Nanobody variants against a bacterial GIY-YIG domain-containing protein

The surface covered by the nanobody took in β-strands, neighbouring helices and the C-terminal tail of the target, a bacterial GIY-YIG domain-containing protein. The sequence used may be one domain of that protein.

Target sequence: MPPSEHEPGPPRPWFLYVLRCAGGALYTGVSTDVARRYRQHQAGKGARYTRLHPPSAIALVIEYPDRSTALKAEYAFKQLSAAAKRDFLARHGDAAG

Starting nanobody (VHH, 126 residues): QVQLQESGGGLVQPGSSLRLSCAASGFTFQYSNMHWVRQAPGKGPEWVSIIRLSSKNKNYATSVKGRFSISRDNPSKTLYLQMNSLRPEDSAVYYCARVRLEFLPVDRDLESVDYRGQGTQVTVSS

Computed backbone of the complex, before any changes:
Amino acid sequence: MPPSEHEPGPPRPWFLYVLRCAGGALYTGVSTDVARRYRQHQAGKGARYTRLHPPSAIALVIEYPDRSTALKAEYAFKQLSAAAKRDFLARHGDAAG
Amino acid sequence: QVQLQESGGGLVQPGSSLRLSCAASGFTFQYSNMHWVRQAPGKGPEWVSIIRLSSKNKNYATSVKGRFSISRDNPSKTLYLQMNSLRPEDSAVYYCARVRLEFLPVDRDLESVDYRGQGTQVTVSS
């Protein structure tokens, strides 16, 4: 049932997510529905990068209160070196699984 | 609304086992890092254990390592703490908690507890 158009719903959170991909590659994105977006990546319908490096796991999900904050976090995470990304995932993310 | 409800506590003798459960609702349980915290009389809160997205990514306080085991069941949105070889020093109110991870562009990451339940009492006495 769709929500009422005359009553704004609560702001919904946005998530930064990181995927572990083939060949040790990492993919960083944002979404309001990480499970759905991950399935799109698995099906080859997500991004060129994940078509070339199929994902095997969700390594990290971090909740933000809005899209703007999530996008700032995505930009900052993408600026990390590969080593810094791996260090962050080792401390806070999931092991390969 | 976020809700966490602990259960499974009780009065037991030293050396006994108990299994605590935490029923979660109102948030995306499968994407949340979860931990157990306990508070004994006359002490501040003490971190016990954490489990991250993967059930294999776990850690424990030194005082419980080797005796306690944390686990999760994402379909049922339930967190568990198996407590073995219980000692009087383990007596406390045990809380499950949702951990918030912050990634900030400058210099740091921060884990903080942003929700916890009302707790379940564990009492270990001879």
């Amino acid at each position: 049932m769709p929500p009422s158009e005359h009553e704004p719903g609560p702001p919904r959170p946005w998530f930064l997510y990181v995927l572990r991909c083939a060949g040790g590659a990492l993919y960083t994105g944002v979404s309001t529905d990480v499970a759905r977006r991950y399935r799109q990546h698995q099906a080859g319908k997500g991004a060129r990068y994940t078509r070339l490096h199929p994902p095997s796991a969700i390594a990290l999900v971090i909740e933000y209160p809005d899209r703007s904050t999530a996008l700032k976090a995505e930009y900052a995470f993408k600026q990390l070196s590969a080593a810094a990304k791996r260090d962050f995932l080792a401390r806070h993310g999931d092991a390969a699984g | 609304q976020v809700q966490l409800q602990e259960s499974g506590g009780g009065l037991v003798q030293p050396g006994s086992s108990l299994r605590l459960s935490c029923a979660a609702s109102g948030f995306t349980f499968q994407y949340s890092n979860m931990h157990w915290v306990r508070q004994a009389p006359g002490k501040g809160p003490e971190w016990v254990s954490i489990i991250r997205l993967s059930s294999k990514n776990k850690n424990y306080a030194t005082s419980v390592k080797g005796r306690f085991s944390i686990s999760r069941d994402n379909p049922s949105k339930t967190l568990y703490l198996q407590m073995n070889s219980l000692r009087p020093e383990d007596s406390a109110v045990y809380y499950c908690a949702r951990v918030r991870l912050e990634f900030l562009p400058v210099d740091r990451d921060l884990e903080s507890v942003d929700y916890r339940g009302q707790g379940t009492q564990v009492t270990v006495s001879s």

All structures and binding effects here were model predictions, and experiments might show something different. Residues are numbered sequentially along each chain, not by an antibody scheme. Every mutation was in the binder, and each variant was built on and compared with the best design at that point, called the reference.

1. Y31F+S54Y removed a hydroxyl in CDR1 and added an aromatic ring in CDR2. The starting nanobody had no reliable placement on the target, so the partners of its Tyr31 and Ser54 were unknown. The pair was predicted to leave the nanobody binding about as tightly as before. The variant could not be placed reliably either, and the starting design remained the reference.

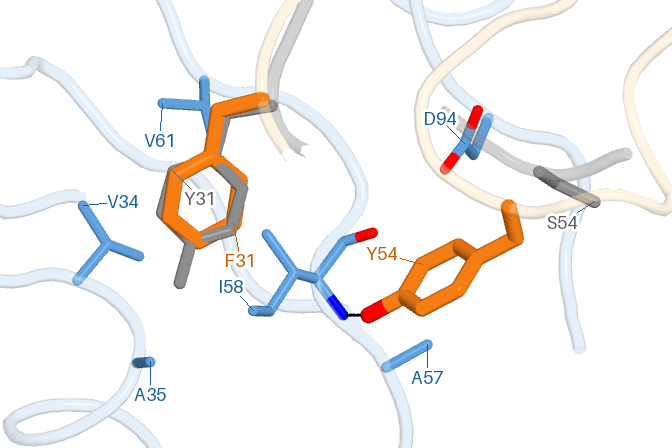
Y31F+S54Y, with old side chains in gray, new ones in orange, and target Val34, Ala35, Ala57, Ile58, Val61 and Asp94 in blue. The close-ups each come from a single predicted structure, whose polar contacts are dashed; the text follows the consensus of the predictions, so the two can differ.

2. N57Y+F103G added a ring in CDR2 and removed one from CDR3, again at positions with no known partners. The variant's computed binding outperformed the reference, and both mutations were carried forward. Binder Tyr57 made a backbone hydrogen bond to Asp94 in the target's tail, and binder Gly103 made one to Tyr64 on a target strand. Since both bonds used the main chain, a better fit of the loops may have been responsible, but neither mutation could be credited alone.

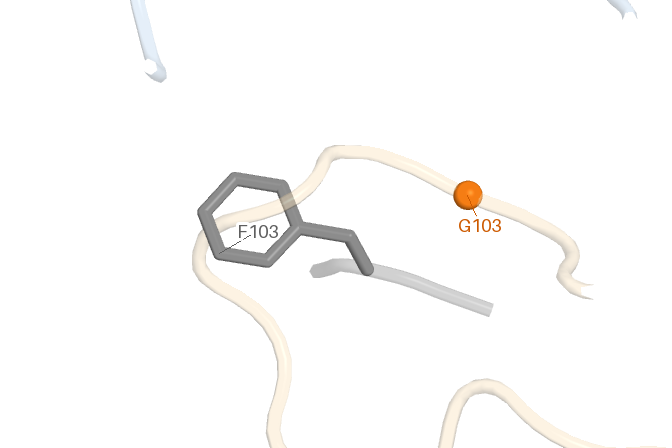
F103G, with no target residue near enough to be drawn.

3. L53R+R98G replaced binder Leu53 in CDR2, which lay against target Leu60 and Asp94, and binder Arg98 in CDR3, which formed a salt bridge with target Glu63. The predicted effect on binding was detrimental, and the reference was kept. The variant had no well-defined position on the target. Putting a charge beside a nonpolar strand residue, removing the ion pair, or both could have accounted for this.

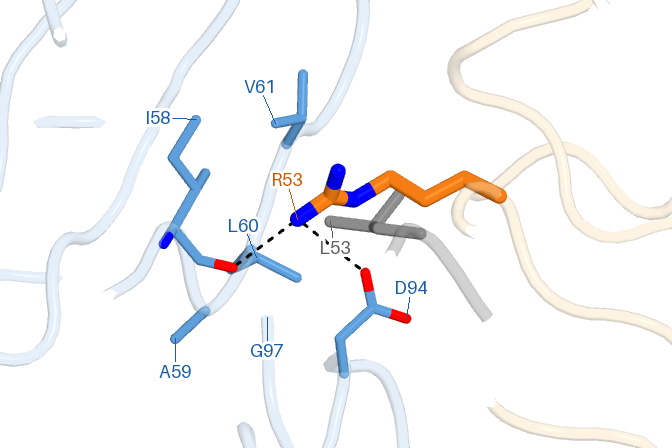
L53R near target Ile58, Ala59, Leu60, Val61, Asp94 and Gly97.

4. S32Y+K56R+G103F changed all three CDRs. Binder Ser32 had no lasting contact, Lys56 rested on target Ala95, and Gly103 held the backbone bond to target Tyr64. The combination was a large gain for predicted binding and became the reference. Binder Tyr32 leaned on and hydrogen-bonded to target Glu63, while Arg56 ran along target Ala95, Ala96 and Gly97, bonding to the backbone of both alanines. The restored Phe103 kept the backbone bond and settled among target Ala76, Phe77, Leu80 and Phe88.

Elsewhere in CDR3, Asp109 gained contact with target Phe88, a salt bridge to Arg91 and a hydrogen bond to His92. Binder Leu104 left target Lys72 and Ala73, and binder Pro105 also left Ala73. Burying a ring between the target's helices plausibly helped, but the starting design also had Phe103, so any benefit seemed to depend on the other mutations.

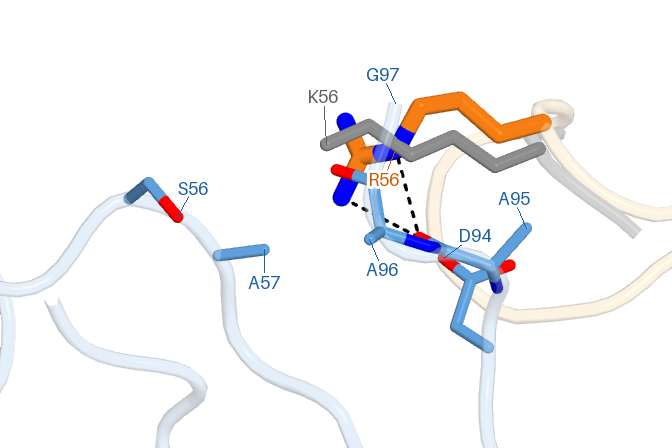
K56R near target Asp94, Ala95, Ala96 and Gly97.

5. T28S+Y31I+R108P altered CDR1 and CDR3. Binder Tyr31 sat against target Phe15, Val34 and Val61 and hydrogen-bonded to the backbone of Val34 and Ala35. Binder Thr28 had no stable partner, and Arg108 only grazed target Leu80, Ala84 and Phe88. The modelled outcome for engagement of the target was a large loss, and the reference stood. No dependable binding arrangement emerged. Losing the tyrosine's contacts was a likely cause, although proline could also have distorted CDR3.

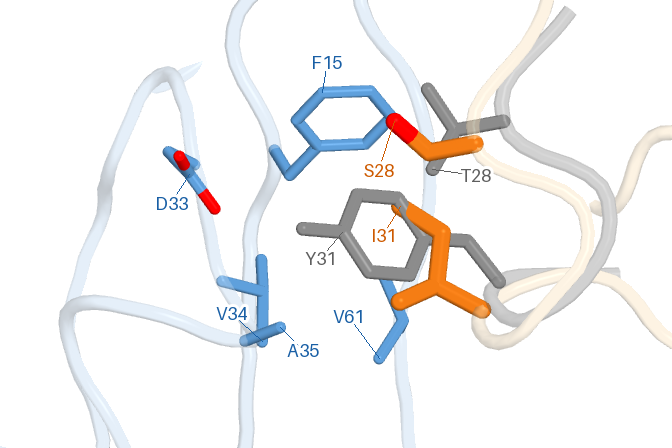
Y31I and T28S, with target Phe15, Asp33, Val34, Ala35 and Val61.

6. Y31I+S55D paired the same replacement of binder Tyr31 with an acid in place of Ser55, which lightly brushed target Asp94. The pair was predicted to leave the nanobody binding much less tightly, and was dropped. Its position on the target was uncertain. The mutation shared with variant 5 cast suspicion on Y31I, though repulsion between the two aspartates was also possible at this stage.

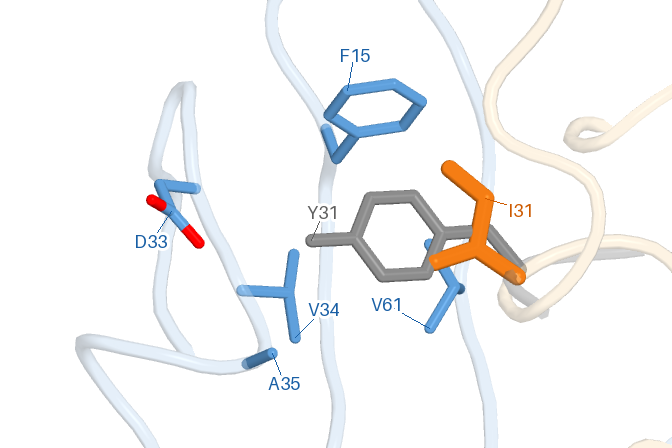
Y31I beside target Phe15, Asp33, Val34, Ala35 and Val61.

7. R56I+Y57K replaced binder Arg56, with its hydrogen bonds to the backbone of target Ala95 and Ala96, and Tyr57, which in this reference only skimmed target Asp94 and Ala95. The variant's computed binding underperformed the reference, which was retained. Binder Ile56 touched only target Ala95, while binder Lys57 and Arg52 gained hydrogen bonds to the backbone of target Ala90 and His92, respectively. An isoleucine side chain cannot donate hydrogen bonds, and the new bonds apparently did not make up for the reduced contact with the tail.

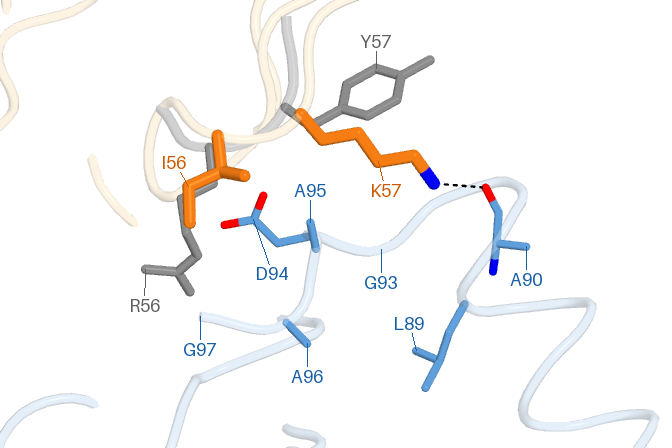
R56I+Y57K near target Leu89, Ala90 and Gly93 through Gly97.

8. Y31I+V106G took binder Tyr31 from its site by target Phe15, Val34, Ala35 and Val61, and removed the side chain of binder Val106, which had no persistent contact. The predicted effect on binding was detrimental, and the reference was unchanged. Binder Ile31 still met target Phe15 and Val61 but no longer engaged Val34 or Ala35, and Gly106 found no steady partner. Binder Tyr32 stopped leaning on target Glu63, which regained its salt bridge with binder Arg98. Binder Arg52 bonded to the backbone of target His92, and Leu53 reached target Ile58. Isoleucine thus seemed to supply some of tyrosine's nonpolar contact without its reach or hydrogen bonding.

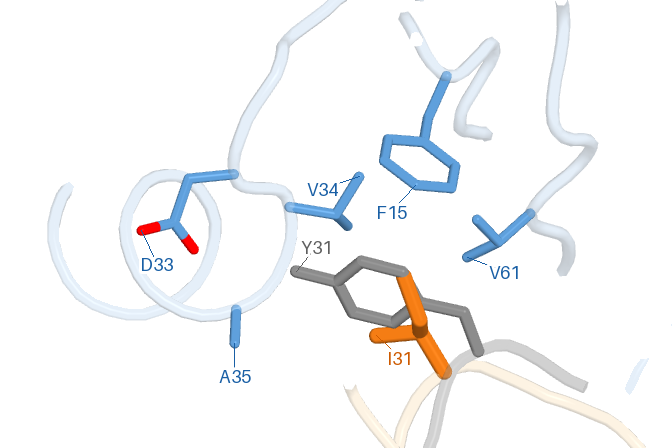
Y31I with target Phe15, Val34, Ala35 and Val61 around it.

9. Y31I+E111D combined the removal of that tyrosine with a shortening of Glu111 in CDR3, which lay against target His92 and hydrogen-bonded to it. The pair was a large loss for predicted binding and was not kept. The model could not settle on a complex. The shorter acid may have fallen short of the histidine, adding to the cost at binder position 31.

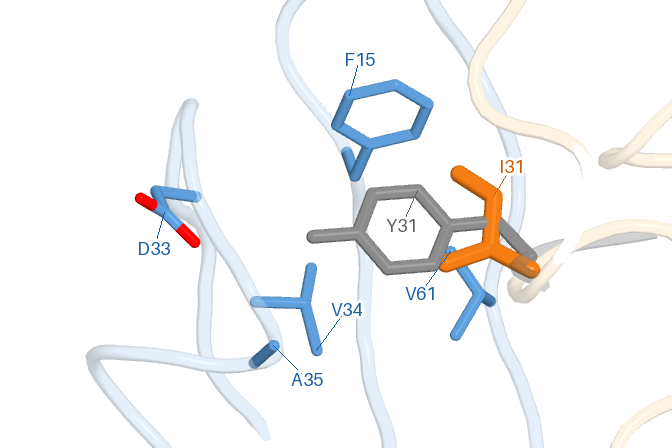
Y31I and nearby target Phe15, Asp33, Val34, Ala35 and Val61.

10. Y31V+R52Q+R56S replaced binder Tyr31 and both CDR2 arginines. Arg52 bonded to the backbone of target Arg91 and Gly93 and contacted His92 and Asp94, while Arg56 held target Ala95 through Gly97. The computed outcome for engagement of the target was a large loss, so the reference stayed. No new contacts could be assigned with confidence. All three old residues had bonded to the target's main chain, which the shorter replacements probably could not reach as well.

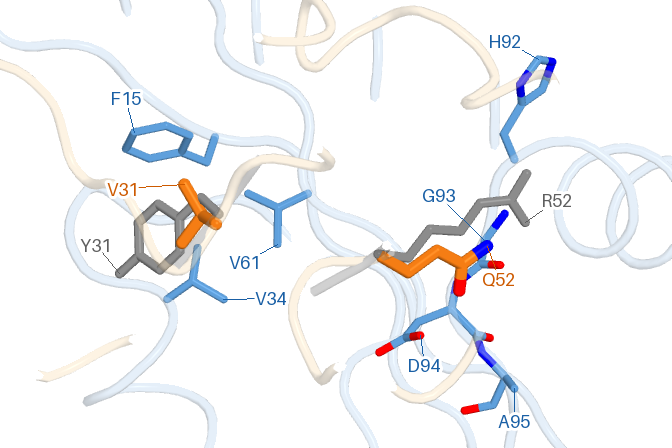
R52Q and Y31V, with target Phe15, Val34, Val61 and His92 through Ala95.

11. Y31F+L101R+E111K removed the hydroxyl of binder Tyr31 and put two positive side chains in CDR3. There, Leu101 nestled against target Ile62, Phe88 and His92, and Glu111 bonded to the same histidine. The set was predicted to leave the nanobody binding far less tightly, and was discarded. It gave no trustworthy placement. Arginine probably suited the largely nonpolar site poorly, but the charge reversal and the missing hydroxyl could also have contributed.

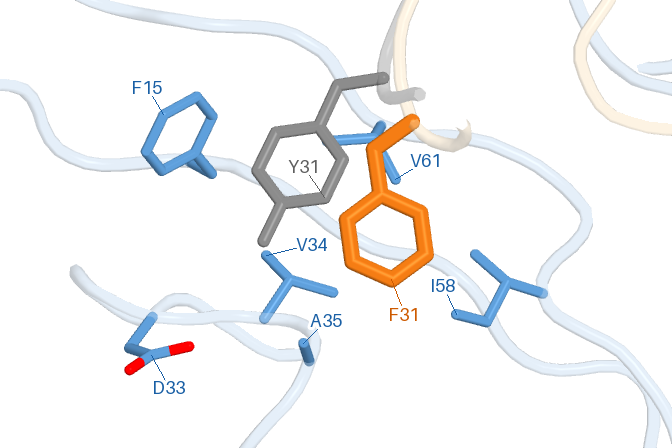
Y31F near target Phe15, Val34, Ala35, Ile58 and Val61.

12. Y31I+R108P repeated variant 5 without T28S, replacing the closely engaged binder Tyr31 and Arg108, at the fringe of target Leu80, Ala84 and Phe88. The variant's modelled binding fell far below the reference, which was kept. Its docking was again unresolved. T28S was therefore not needed for a loss of this size, though the other two mutations remained unseparated.

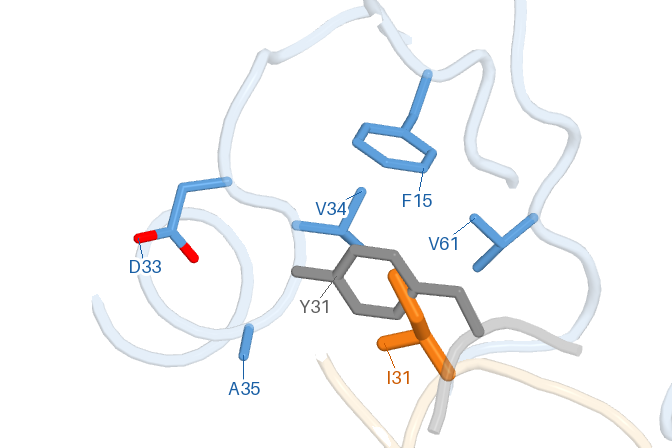
Y31I alongside target Phe15, Asp33, Val34, Ala35 and Val61.

13. Y31I+D107N joined the same tyrosine replacement to the neutralization of Asp107, a CDR3 residue with no consistent target contact. The predicted effect on binding was strongly detrimental, and neither mutation was retained. The variant lacked a reliable position on the target. Every variant containing Y31I had now fared worse than the reference whatever accompanied it, suggesting that the tyrosine's removal was the common cause.

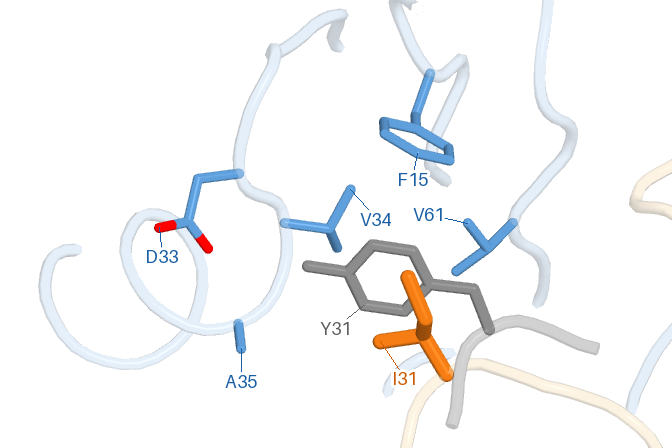
Y31I next to target Phe15, Val34, Ala35 and Val61.

14. T28S+S55D+D107N brought together three mutations previously tried with Y31I. Binder Thr28 and Asp107 had no stable partners, and Ser55 only brushed target Asp94. The combination was a gain for predicted binding and became the reference. Binder Ser28 grazed target Phe15, Asn107 lightly met target Ala76 and Leu80, and Asp55 made no lasting contact. Binder Arg56 gained a salt bridge to target Asp94. The mutated residues' own contacts hardly explained the gain, which may have come from small loop adjustments. The result further implicated Y31I in variants 5, 6 and 13.

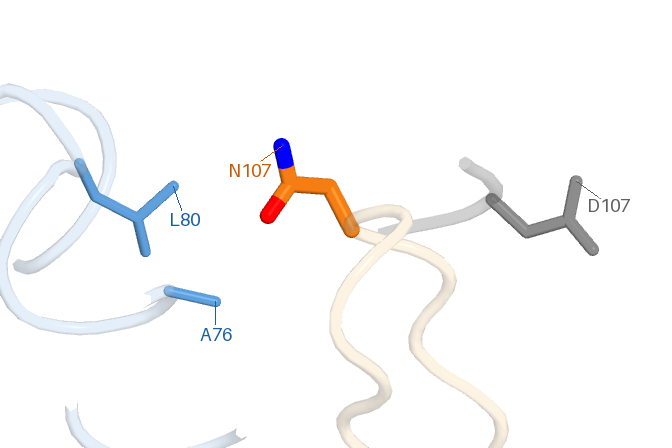
D107N with target Ala76 and Leu80.

15. Y57M+L104M replaced binder Tyr57, which in the new reference made a backbone hydrogen bond to target Asp94, and Leu104, which had marginal contact with target Tyr64. The modelled outcome for engagement of the target was a large loss, and the reference stood. Binder Met57 lay against target Asp94 and Ala95 without that bond, and Met104 had no steady partner. Binder Pro105 gained contact with target Ala76, but Arg52 no longer rested on target Asp94, Leu53 left target Leu60, and Arg56 lost its salt bridge. These losses clustered in CDR2, hinting that Tyr57 helped position the loop, although L104M could not be excluded.

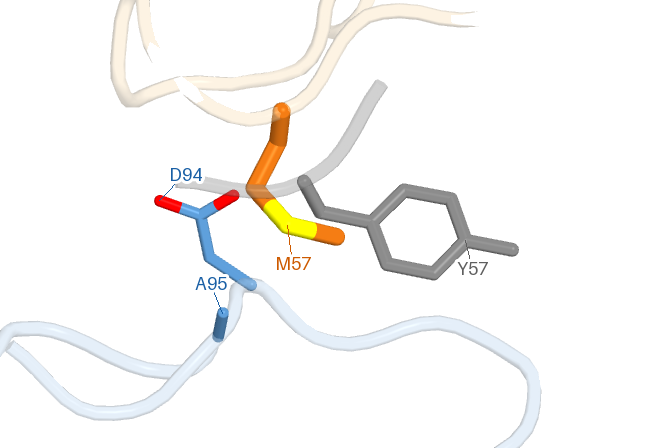
Y57M with target Asp94 and Ala95.

16. R52T+Y57W changed two CDR2 residues. Arg52 bonded to the backbone of target Ala90, Arg91 and Gly93 and lay along His92 through Asp94, while Tyr57 made its backbone bond to target Asp94. The pair was predicted to leave the nanobody binding much less tightly, and was not adopted. Binder Thr52 touched and hydrogen-bonded to target Asp94, and Trp57 rested on target Ala95. Binder Leu53 lost target Leu60 and Asp94, and Ser54 lost its backbone bond to that aspartate. Threonine probably could not replace arginine's hydrogen-bond network at the helix end, and the larger ring may also have shifted the loop.

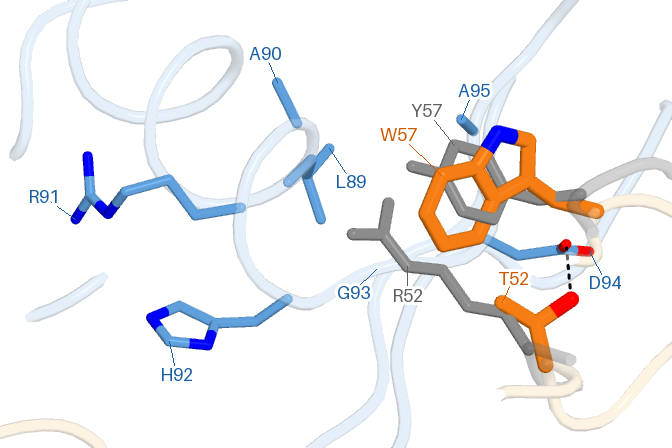
R52T+Y57W with target Leu89 through Ala95.

The best design overall was variant 14, which differed from the start by T28S+S32Y+S55D+K56R+N57Y+D107N. Its predicted binding was far better than that of the starting nanobody, and its interface was modelled with moderate confidence.

Final sequence: QVQLQESGGGLVQPGSSLRLSCAASGFSFQYYNMHWVRQAPGKGPEWVSIIRLSDRYKNYATSVKGRFSISRDNPSKTLYLQMNSLRPEDSAVYYCARVRLEFLPVNRDLESVDYRGQGTQVTVSS

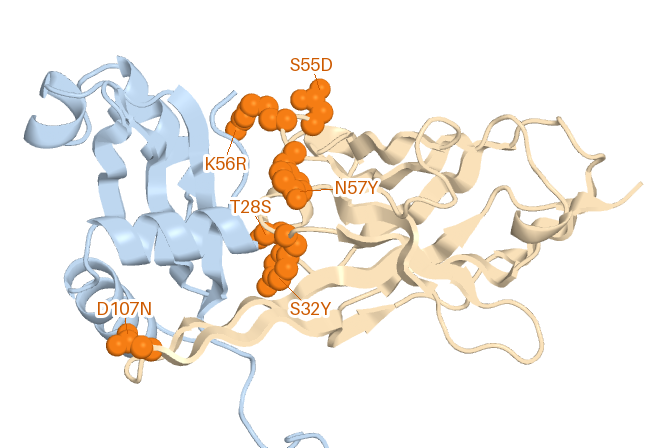
The whole final complex, with the target in pale blue, the binder in pale orange and side chains that differ from the start as orange spheres.

Because mutations were always made in groups, the preferences at single positions were inferences. In CDR1, the predictions favored tyrosine at position 31, offering a ring to target Phe15, Val34 and Val61 and hydrogen bonding to the nearby backbone. A second tyrosine at 32 engaged target Glu63. In CDR2 they favored long hydrogen-bond donors, Arg52 and Arg56, for the target's last helix end and tail, including acidic Asp94. Binder Leu53 covered target Leu60, and binder Ser54 and Tyr57 added backbone bonds to the tail.

In CDR3, the predictions favored nonpolar Leu101 against target Ile62, Phe88 and His92, and aromatic Phe103 among target Ala73, Ala76, Phe77, Leu80 and Phe88, once the other loops were in place. Acidic binder Asp109 paired with target Arg91, and both it and Glu111 met target His92. Modest polar changes were accommodated at peripheral binder positions 28, 55 and 107. The predictions disfavored combinations that put a branched aliphatic residue at 31, shortened either CDR2 arginine, replaced Tyr57, or introduced a charge in place of Leu53 or Leu101.